Side-chain substitutions in a minibinder against an OmpA-like domain

The target, from an OmpA-like domain-containing protein of Acetobacteraceae: MRRLSLLLGLGLLTGCASGHPGKYVVFFTENSTQLDTPAQTVITQAAQRAVSSHANVRVEGYASASHDLSSDELLAIDRAKVVARQLVVDGVDTSRIHQQPRGPMNNESGALASRRVEIEVGGH

The starting binder, a helical design of 73 residues: SIRTYLAEAREEIKNPKKWKYARLALGQIRYALEGKVAEARSSGAPEAELEELESQLAELLELMEMLQEAMSQ

The predicted pose of the binder on its target:
């Protein structure tokens, strides 16, 4: 059975991808919107899933809360924009990409958590 | 850079409240880095480039092991 063979060939990945939305996380360095090699690789994987599944993609940007929340909010927006732009470069139709900046957050979950973009493929 | 993410993860695995995203970041970087090492080997990349990639992968795997040990205590 082709479906069973594909599932068996995906190993641990199929445990996370059995018909549920795919979630991908891109991390940034402090005060940055630059996409480095790990970020680009993750975005390409998300794009490949979005294209193959004809799914909508939600892009949620984050930033650390500081004394200047307006700046922090812009950083979260800009991170989502950069990731969305790269998804288009990687083949995702612009009409399928929905940006939702989540704004600044406290650092109780860590600096890495506050400098991320979440990409959800197929969530809606 | 990858080394920047590894340095931050090294600090964050010391604090249990930060483990969730540190673990996620290390896993995502591992997947990407393993691919780059494989590509560098198959394409005959310069020795210095391959050595740098392999050094980064070795540090990443060390951090993942350290985190796993910490989580099991």
């Amino acid at each position: 059975m082709r479906r069973l063979s594909l599932l068996l060939g995906l190993g641990l990945l199929t445990g996370c991808a059995s018909g549920h939305p795919g979630k991908y996380v891109v991390f940034f360095t402090e005060n940055s919107t630059q996409l480095d090699t790990p970020a680009q690789t993750v975005i390409t994987q998300a794009a490949q899933r979005a294209v193959s599944s004809h799914a909508n993609v939600r892009v949620e940007g984050y930033a650390s809360a500081s004394h200047d929340l307006s700046s922090d909010e812009l950083l979260a927006i800009d991170r989502a924009k950069v990731v969305a732009r790269q998804l288009v470069v990687d083949g995702v139709d612009t009409s399928r990409i929905h940006q939702q900046p989540r704004g600044p957050m406290n650092n109780e979950s860590g600096a890495l958590a506050s400098r991320r973009v979440e990409i959800e493929v197929g969530g809606h | 850079s990858i080394r920047t993410y590894l340095a931050e993860a090294r600090e964050e695995i010391k604090n249990p409240k930060k483990w969730k995203y540190a673990r996620l970041a290390l896993g995502q970087i591992r997947y990407a880095l393993e691919g780059k090492v494989a590509e560098a080997r198959s394409s005959g990349a310069p020795e210095a480039e391959l050595e740098e990639l392999e050094s980064q992968l070795a540090e990443l795997l060390e951090l993942m092991e350290m985190l796993q040990e910490a989580m099991s205590q």

The site combined a target strand carrying Phe27, the stretch around Asp36 and Pro38, and a loop and short helix leading from Ser109 to Arg115 and Arg116. The binder faced it with Tyr5, Glu8 and Glu12 on its first helix and with residues along its second, including Lys18, Tyr21, Leu24, Ala25 and Gln28. All structures and binding outcomes here were computed, not measured. Each mutant was built from and compared with the best design so far, called the reference.

The first mutant combined K17A, K18S and Y21D, and predicted binding was reduced. On the second helix, Lys17 had grazed the target loop, Lys18 had rested on target Ser109 and Gly110, and Tyr21 had packed against and hydrogen-bonded to target Arg116. The mutant had no reliable pose. Shorter side chains plausibly left this patch uncovered, though the three effects could not be separated.

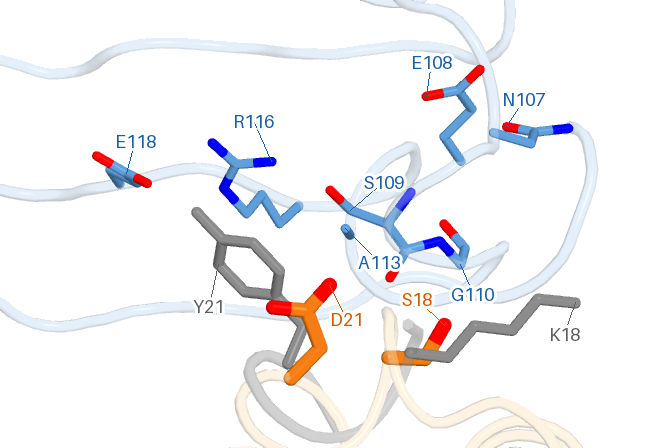
Y21D and K18S laid onto the earlier pose near target Ser109, Gly110 and Arg116, with old side chains gray, new ones orange and target residues blue. Only one of the repeated predictions is pictured each time, with dashes for its possible hydrogen bonds; the text counts only contacts that most of the models share.

Y5M, on the first helix, improved predicted binding. Tyr5 had hydrogen-bonded to target Asp36 and the backbone of Phe27. Met5 instead lay against target Thr29 and Leu112, and binder Ala25 also gained contact with that leucine. A flexible nonpolar chain may have fitted well enough here to outweigh the lost hydrogen bonds. This mutant became the reference.

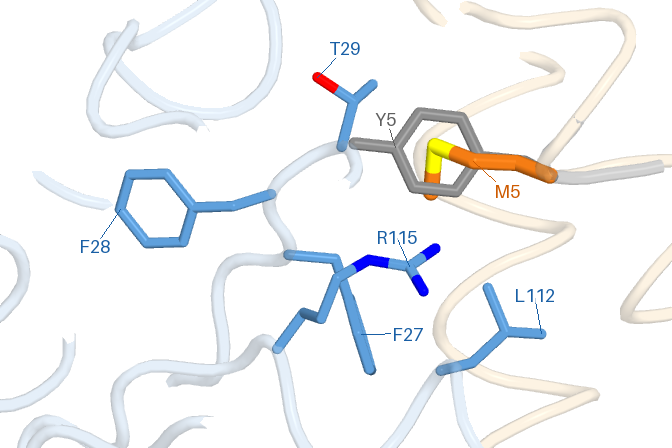
Y5M, with the old binder laid onto the new pose, among target Phe27, Thr29 and Leu112.

E12A was strongly disfavored by the calculation. Binder Glu12 had lain against target Gly110 and Leu112 and hydrogen-bonded to the backbone of Ala111 and Leu112. A carboxylate suits the exposed backbone NH groups at the start of a helix, and alanine offers them nothing, which probably explains why the mutant could not be placed with confidence.

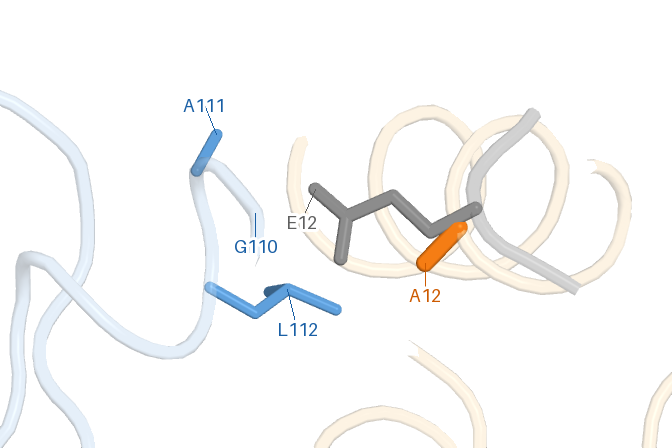
E12A laid onto the earlier pose beside target Gly110, Ala111 and Leu112.

With A25S, predicted binding fell. The methyl group of binder Ala25 had sat against target Phe27 and Leu112, both hydrophobic. Serine is only a little larger, but its hydroxyl is costly to bury without a partner. That was a likely cause, although no dependable pose was available to show it.

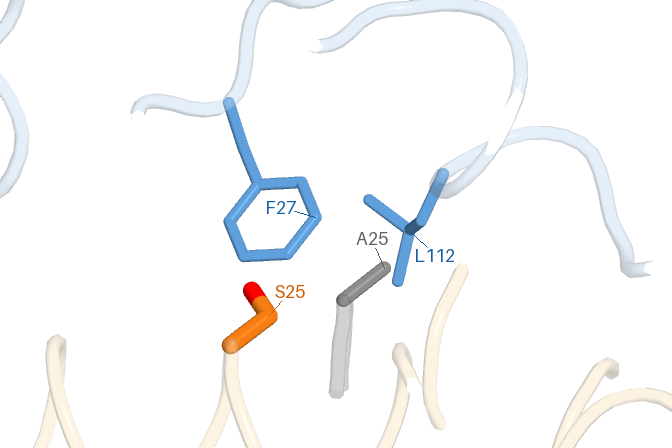
A25S beside target Phe27 and Leu112.

E12Y reduced predicted binding and left the pose uncertain. Tyrosine offered ample surface for packing on the target's Gly110 to Leu112 segment, but lacked the carboxylate that had engaged the backbone there. Together with the alanine result, this suggested that binder position 12 depended on glutamate's hydrogen bonding, which bulk could not replace.

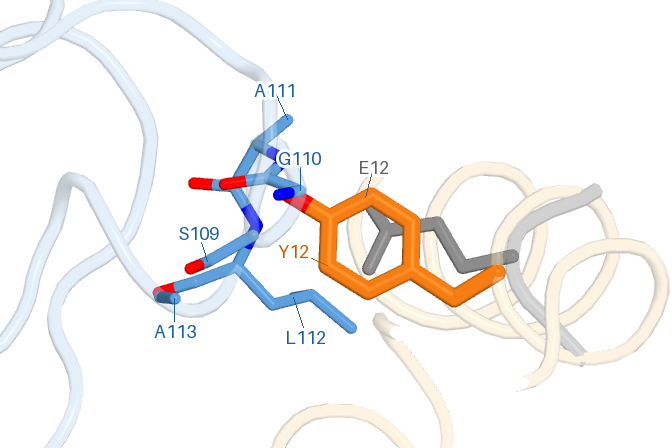
E12Y laid onto the earlier pose along target Ser109 to Ala113.

The calculation disfavored the combination of K18Y, Y21F and A32L. In the reference, Lys18 lay along the target loop, Tyr21 hydrogen-bonded to target Arg116 and Glu118, and Ala32 touched target Pro38. Phenylalanine kept the ring but removed the hydroxyl, while the other substitutions added bulk. With no trustworthy pose, either lost bonds or crowding could have been responsible.

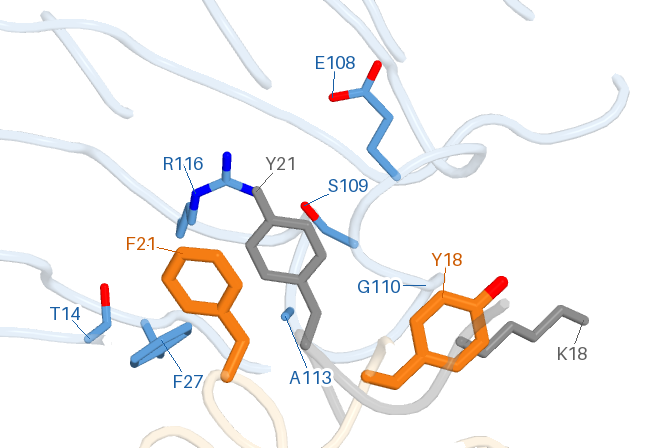
Y21F and K18Y near target Phe27, Ser109, Gly110 and Arg116.

S1R, E8W and A25I together sharply reduced predicted binding. Binder Ser1 had only brushed target Thr29, whereas Glu8 had formed a salt bridge with target Arg115, and Ala25 had met target Phe27 and Leu112. Trading a charge pair for a bulky neutral ring was a reasonable suspect, but the pose was unresolved and E8W was not tested alone.

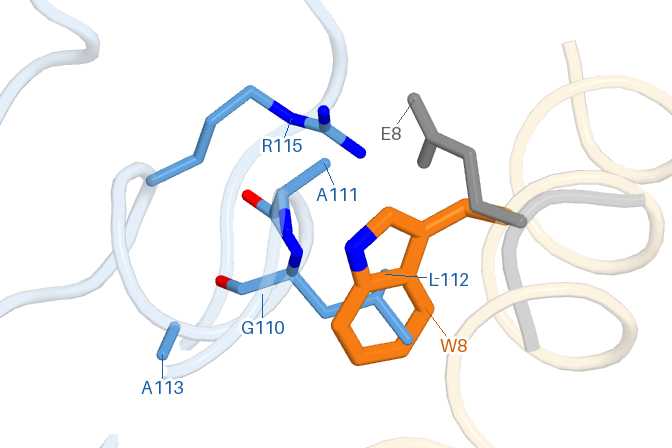
E8W laid onto the earlier pose near target Ala111, Leu112 and Arg115.

A mutant carrying Y21D, L24I and A32Y was heavily disfavored by the calculation. It removed the ring that had contacted target Phe27, Ala113 and Arg116, reshaped another side chain on Phe27, and introduced a large ring where alanine had met target Pro38. Any of these could have disturbed the seating of the second helix, and no convincing complex emerged.

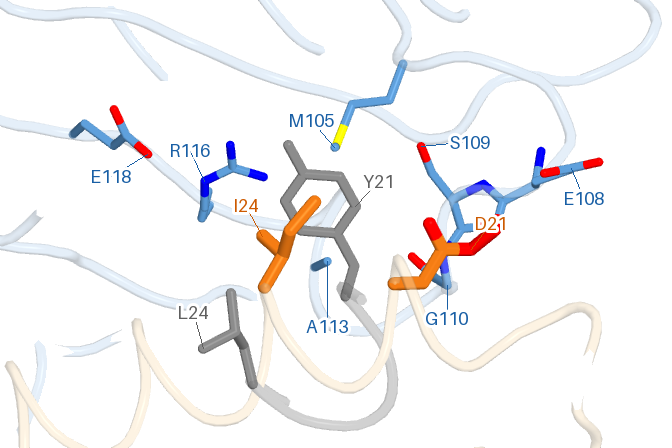
Y21D and L24I with target Ser109, Ala113, Arg116 and Glu118.

M5W, A25I and Y31T, made together, improved predicted binding. Trp5 kept methionine's contacts with target Thr29 and Leu112, added Phe27 and Phe28, and hydrogen-bonded to Asp36. Ile25 retained alanine's partners, while Thr31 gave up tyrosine's contact with target Pro38 and only skimmed Thr41 and Gln45. Elsewhere, binder Tyr21 reached target Leu112 and binder Leu24 reached target Val25, but Glu12 lost its hydrogen bonds to the target backbone. Broader nonpolar packing apparently compensated. All three substitutions passed into the new reference.

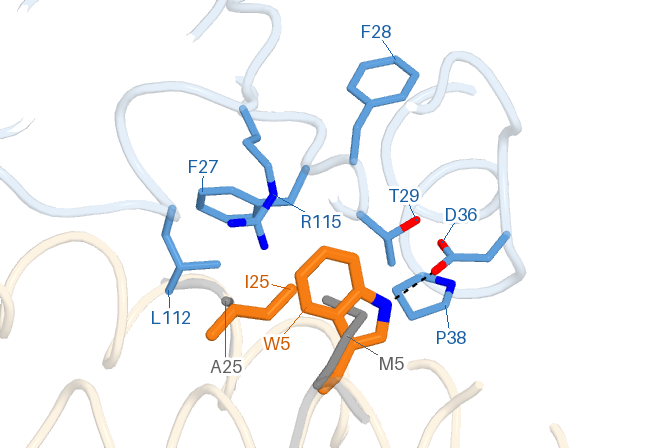
M5W and A25I, with the old binder laid onto the new pose, near target Phe27, Phe28, Asp36 and Leu112.

Reversing one of them with W5M greatly reduced predicted binding. Met5 still touched target Phe27, Phe28 and Thr29, but the hydrogen bond to Asp36 was gone, and neither Met5 nor binder Tyr21 reached target Leu112. Alongside Ile25 and Thr31, the large indole seemed to be needed to span this surface.

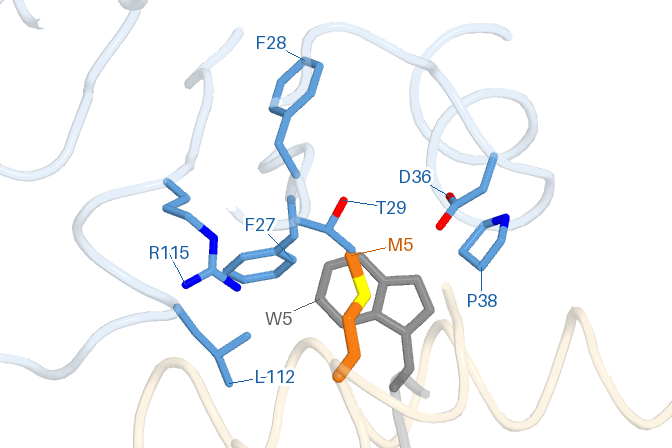
W5M among target Phe27, Phe28, Thr29, Asp36 and Leu112.

Q28Y was disfavored by the calculation. Binder Gln28 had hydrogen-bonded to the backbone of target Val25 and touched Phe27 and Val42. Tyr28 spread farther and bonded to target Asp36 and the Ala39 backbone. However, the binder shifted, taking Tyr21 off target Phe27 and Leu112, and Lys18 off target Gly110. The local gains may have cost more elsewhere than they were worth.

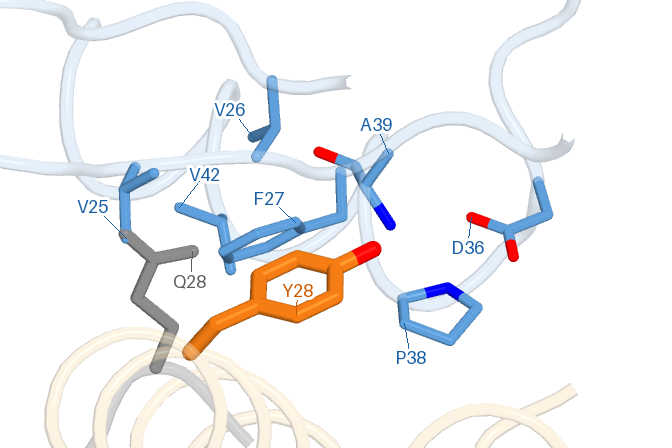
Q28Y, with the old binder laid onto the new pose, near target Val25, Phe27, Asp36 and Ala39.

Predicted binding dropped steeply with Y21T. In the reference, Tyr21 lay against target Phe27, Leu112, Ala113 and Arg116 and hydrogen-bonded to the arginine. Threonine also has a hydroxyl, but presumably was too short to deliver it there or to fill the ring's space. The mutant found no well-defined position on the target.

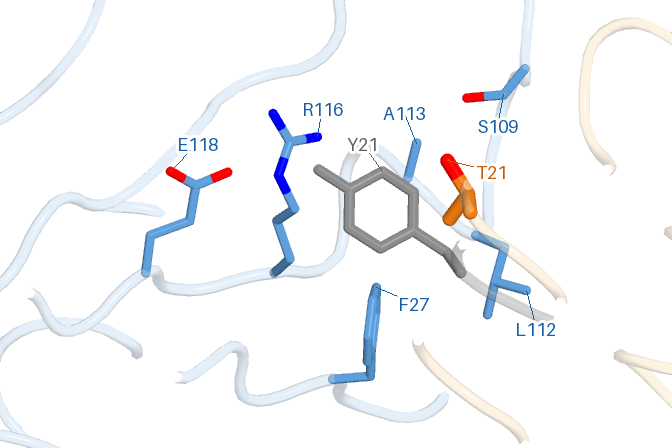
Y21T among target Phe27, Leu112, Ala113 and Arg116.

Y21D on its own was strongly disfavored by the calculation, and its pose was unreliable. An acid might have seemed a good partner for target Arg116, but aspartate lacks tyrosine's reach and aromatic surface, and target Glu118 lay nearby. Charge appeared to be no substitute for shape at this position.

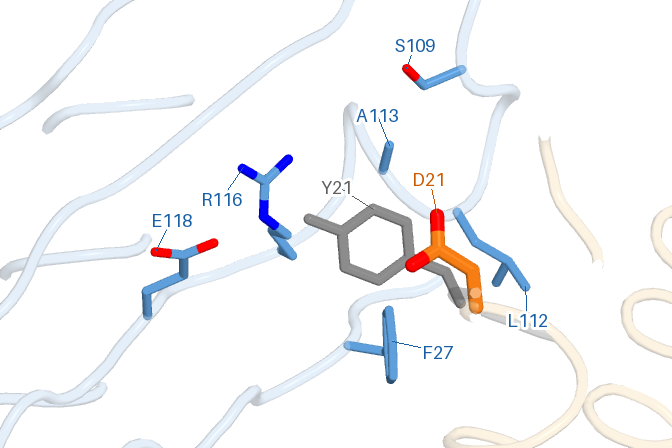
Y21D laid onto the earlier pose near target Phe27, Arg116 and Glu118.

K17T, I25M and Q28M jointly reduced predicted binding. Thr17 made no lasting contact, Met25 kept target Phe27 but lost Leu112, and Met28 lay along the target strand without glutamine's bond to its backbone. The pose moved, separating binder Trp5 from target Leu112 and binder Tyr21 from target Phe27. Poorer coverage of these hydrophobic residues may have mattered, though no single substitution could be blamed.

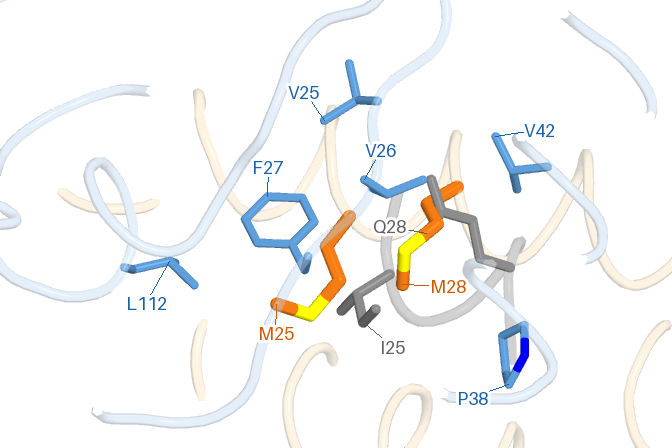
Q28M and I25M with target Val25, Val26, Phe27 and Leu112.

The calculation favored the combination of W5M, I25A and T31A, which became the reference. Met5 returned to target Thr29 and Leu112, Ala25 met Phe27 and Leu112, and Ala31 settled against target Pro38. Binder Glu8 gained contact with target Ala111, and Glu12 recovered its bond to that residue's backbone, although Gln28 lost its bond to target Val25. Since W5M alone had been so costly, its effect evidently depended on binder positions 25 and 31. Small side chains there may have allowed a seating that suited methionine.

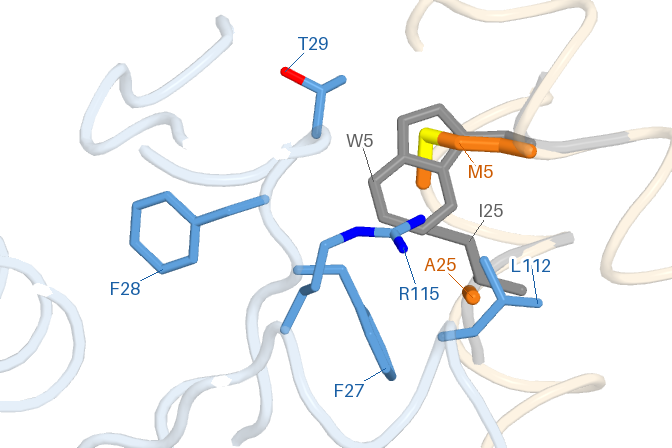
W5M and I25A, with the old binder laid onto the new pose, near target Phe27, Thr29 and Leu112.

With A25M, Q28L and Q68W, predicted binding was much reduced. Binder Gln28 had been hydrogen-bonding to target Asp36 and the Phe27 backbone, which a leucine side chain cannot do, and methionine may have crowded the space occupied by Ala25. Gln68, on the third helix, had made no consistent target contact. The modelled complex was too uncertain to distinguish these effects.

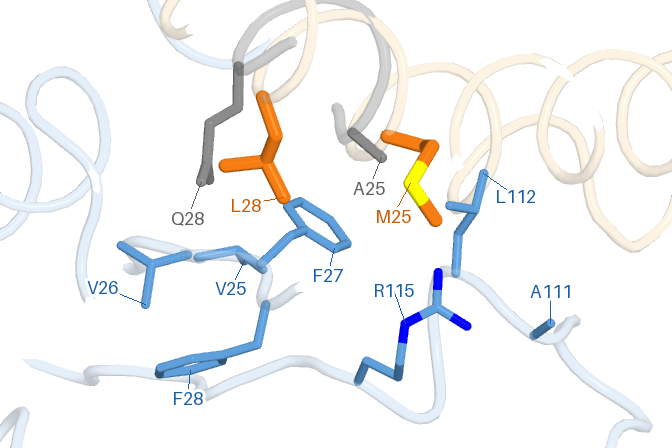
Q28L and A25M laid onto the earlier pose near target Val25, Phe27 and Leu112.

Y21F, L24V and Q68V were strongly disfavored by the calculation as a set, and gave no secure pose. Phenylalanine could not keep the hydrogen bond from binder Tyr21 to target Glu118, and valine shortened the side chain resting on target Phe27. These seemed likelier causes than position 68, although an effect on the binder's own fold remained possible.

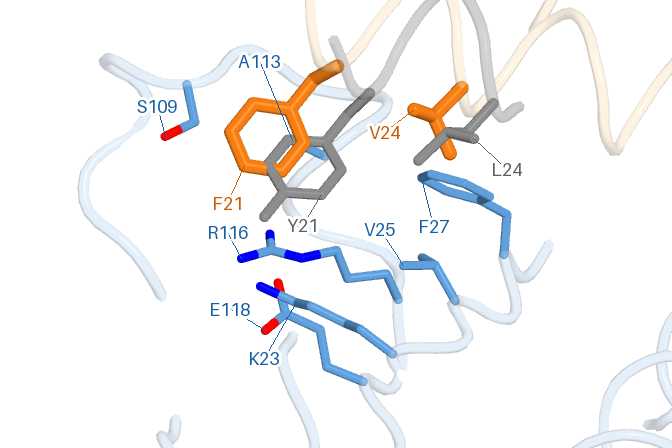
Y21F and L24V with target Val25, Phe27, Arg116 and Glu118.

M5Y caused a large fall in predicted binding. Tyr5 touched target Thr29 and Leu112 just as methionine had, without the hydrogen bonds it had made in the starting design, and binder Glu8 lost contact with target Ala111. The direction agreed with the earlier Y5M result, but these modest contact changes did not explain the size.

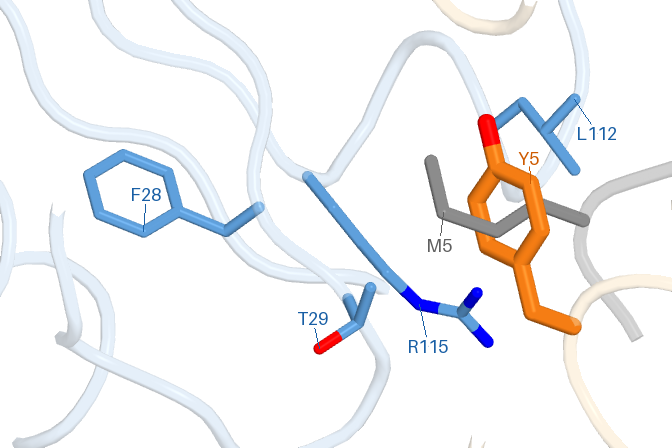
M5Y near target Phe28, Thr29, Leu112 and Arg115.

Combining Y21R, L24I and A31L greatly reduced predicted binding. Arginine replaced the ring with a positive charge near target Arg116, isoleucine altered the shape presented to target Phe27, and leucine added bulk where Ala31 had met target Pro38. Each was a plausible liability, but the mutant could not be positioned reliably enough to judge among them.

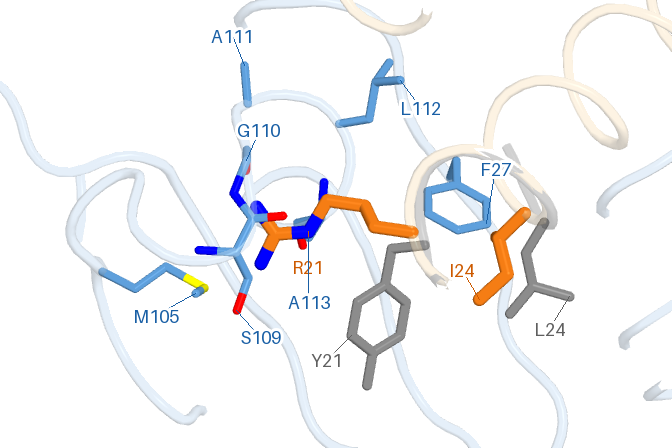
Y21R and L24I laid onto the earlier pose near target Phe27, Ser109, Leu112 and Ala113.

The best design overall was the mutant made by W5M, I25A and T31A: SIRTMLAEAREEIKNPKKWKYARLALGQIRAALEGKVAEARSSGAPEAELEELESQLAELLELMEMLQEAMSQ

It differed from the start only by Y5M and Y31A, yet its predicted binding was greatly improved and its interface was modelled with confidence.

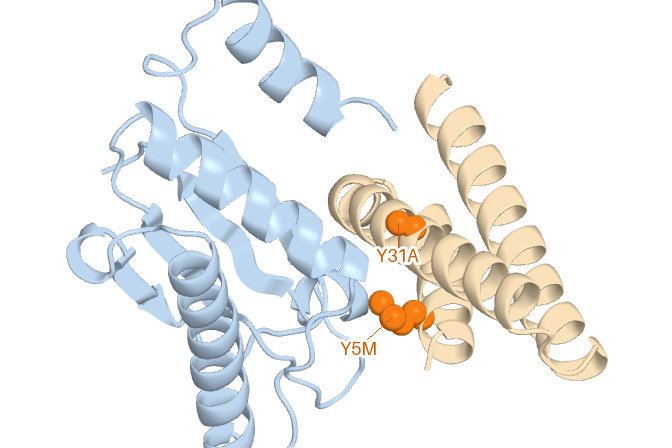
The final complex, with the target pale blue, the binder pale orange and the side chains changed by Y5M and Y31A as orange spheres.

The predictions favored a binder that covered target Phe27 and Leu112 with nonpolar surface and placed polar partners around them. The clearest single-substitution evidence supported binder Tyr21, whose ring packed on the target while its hydroxyl reached Arg116 or Glu118, and binder Glu12, which engaged the target backbone at Ala111 and Leu112. Binder Gln28 supplied hydrogen bonds at the target strand and was preferred to tyrosine. Glu8 opposite target Arg115, Lys18 along the target loop, Leu24 on target Phe27 and Ala32 on target Pro38 were also retained, though they were varied only in combinations.

Binder positions 5, 25 and 31 were best chosen together. The calculation preferred methionine with two alanines, while tryptophan was the better choice at position 5 alongside Ile25 and Thr31. It disfavored tyrosine at 5, serine at 25, short side chains at 21 and loss of the carboxylate at 12, as well as added bulk that gained local contacts while shifting the binder away from its other partners.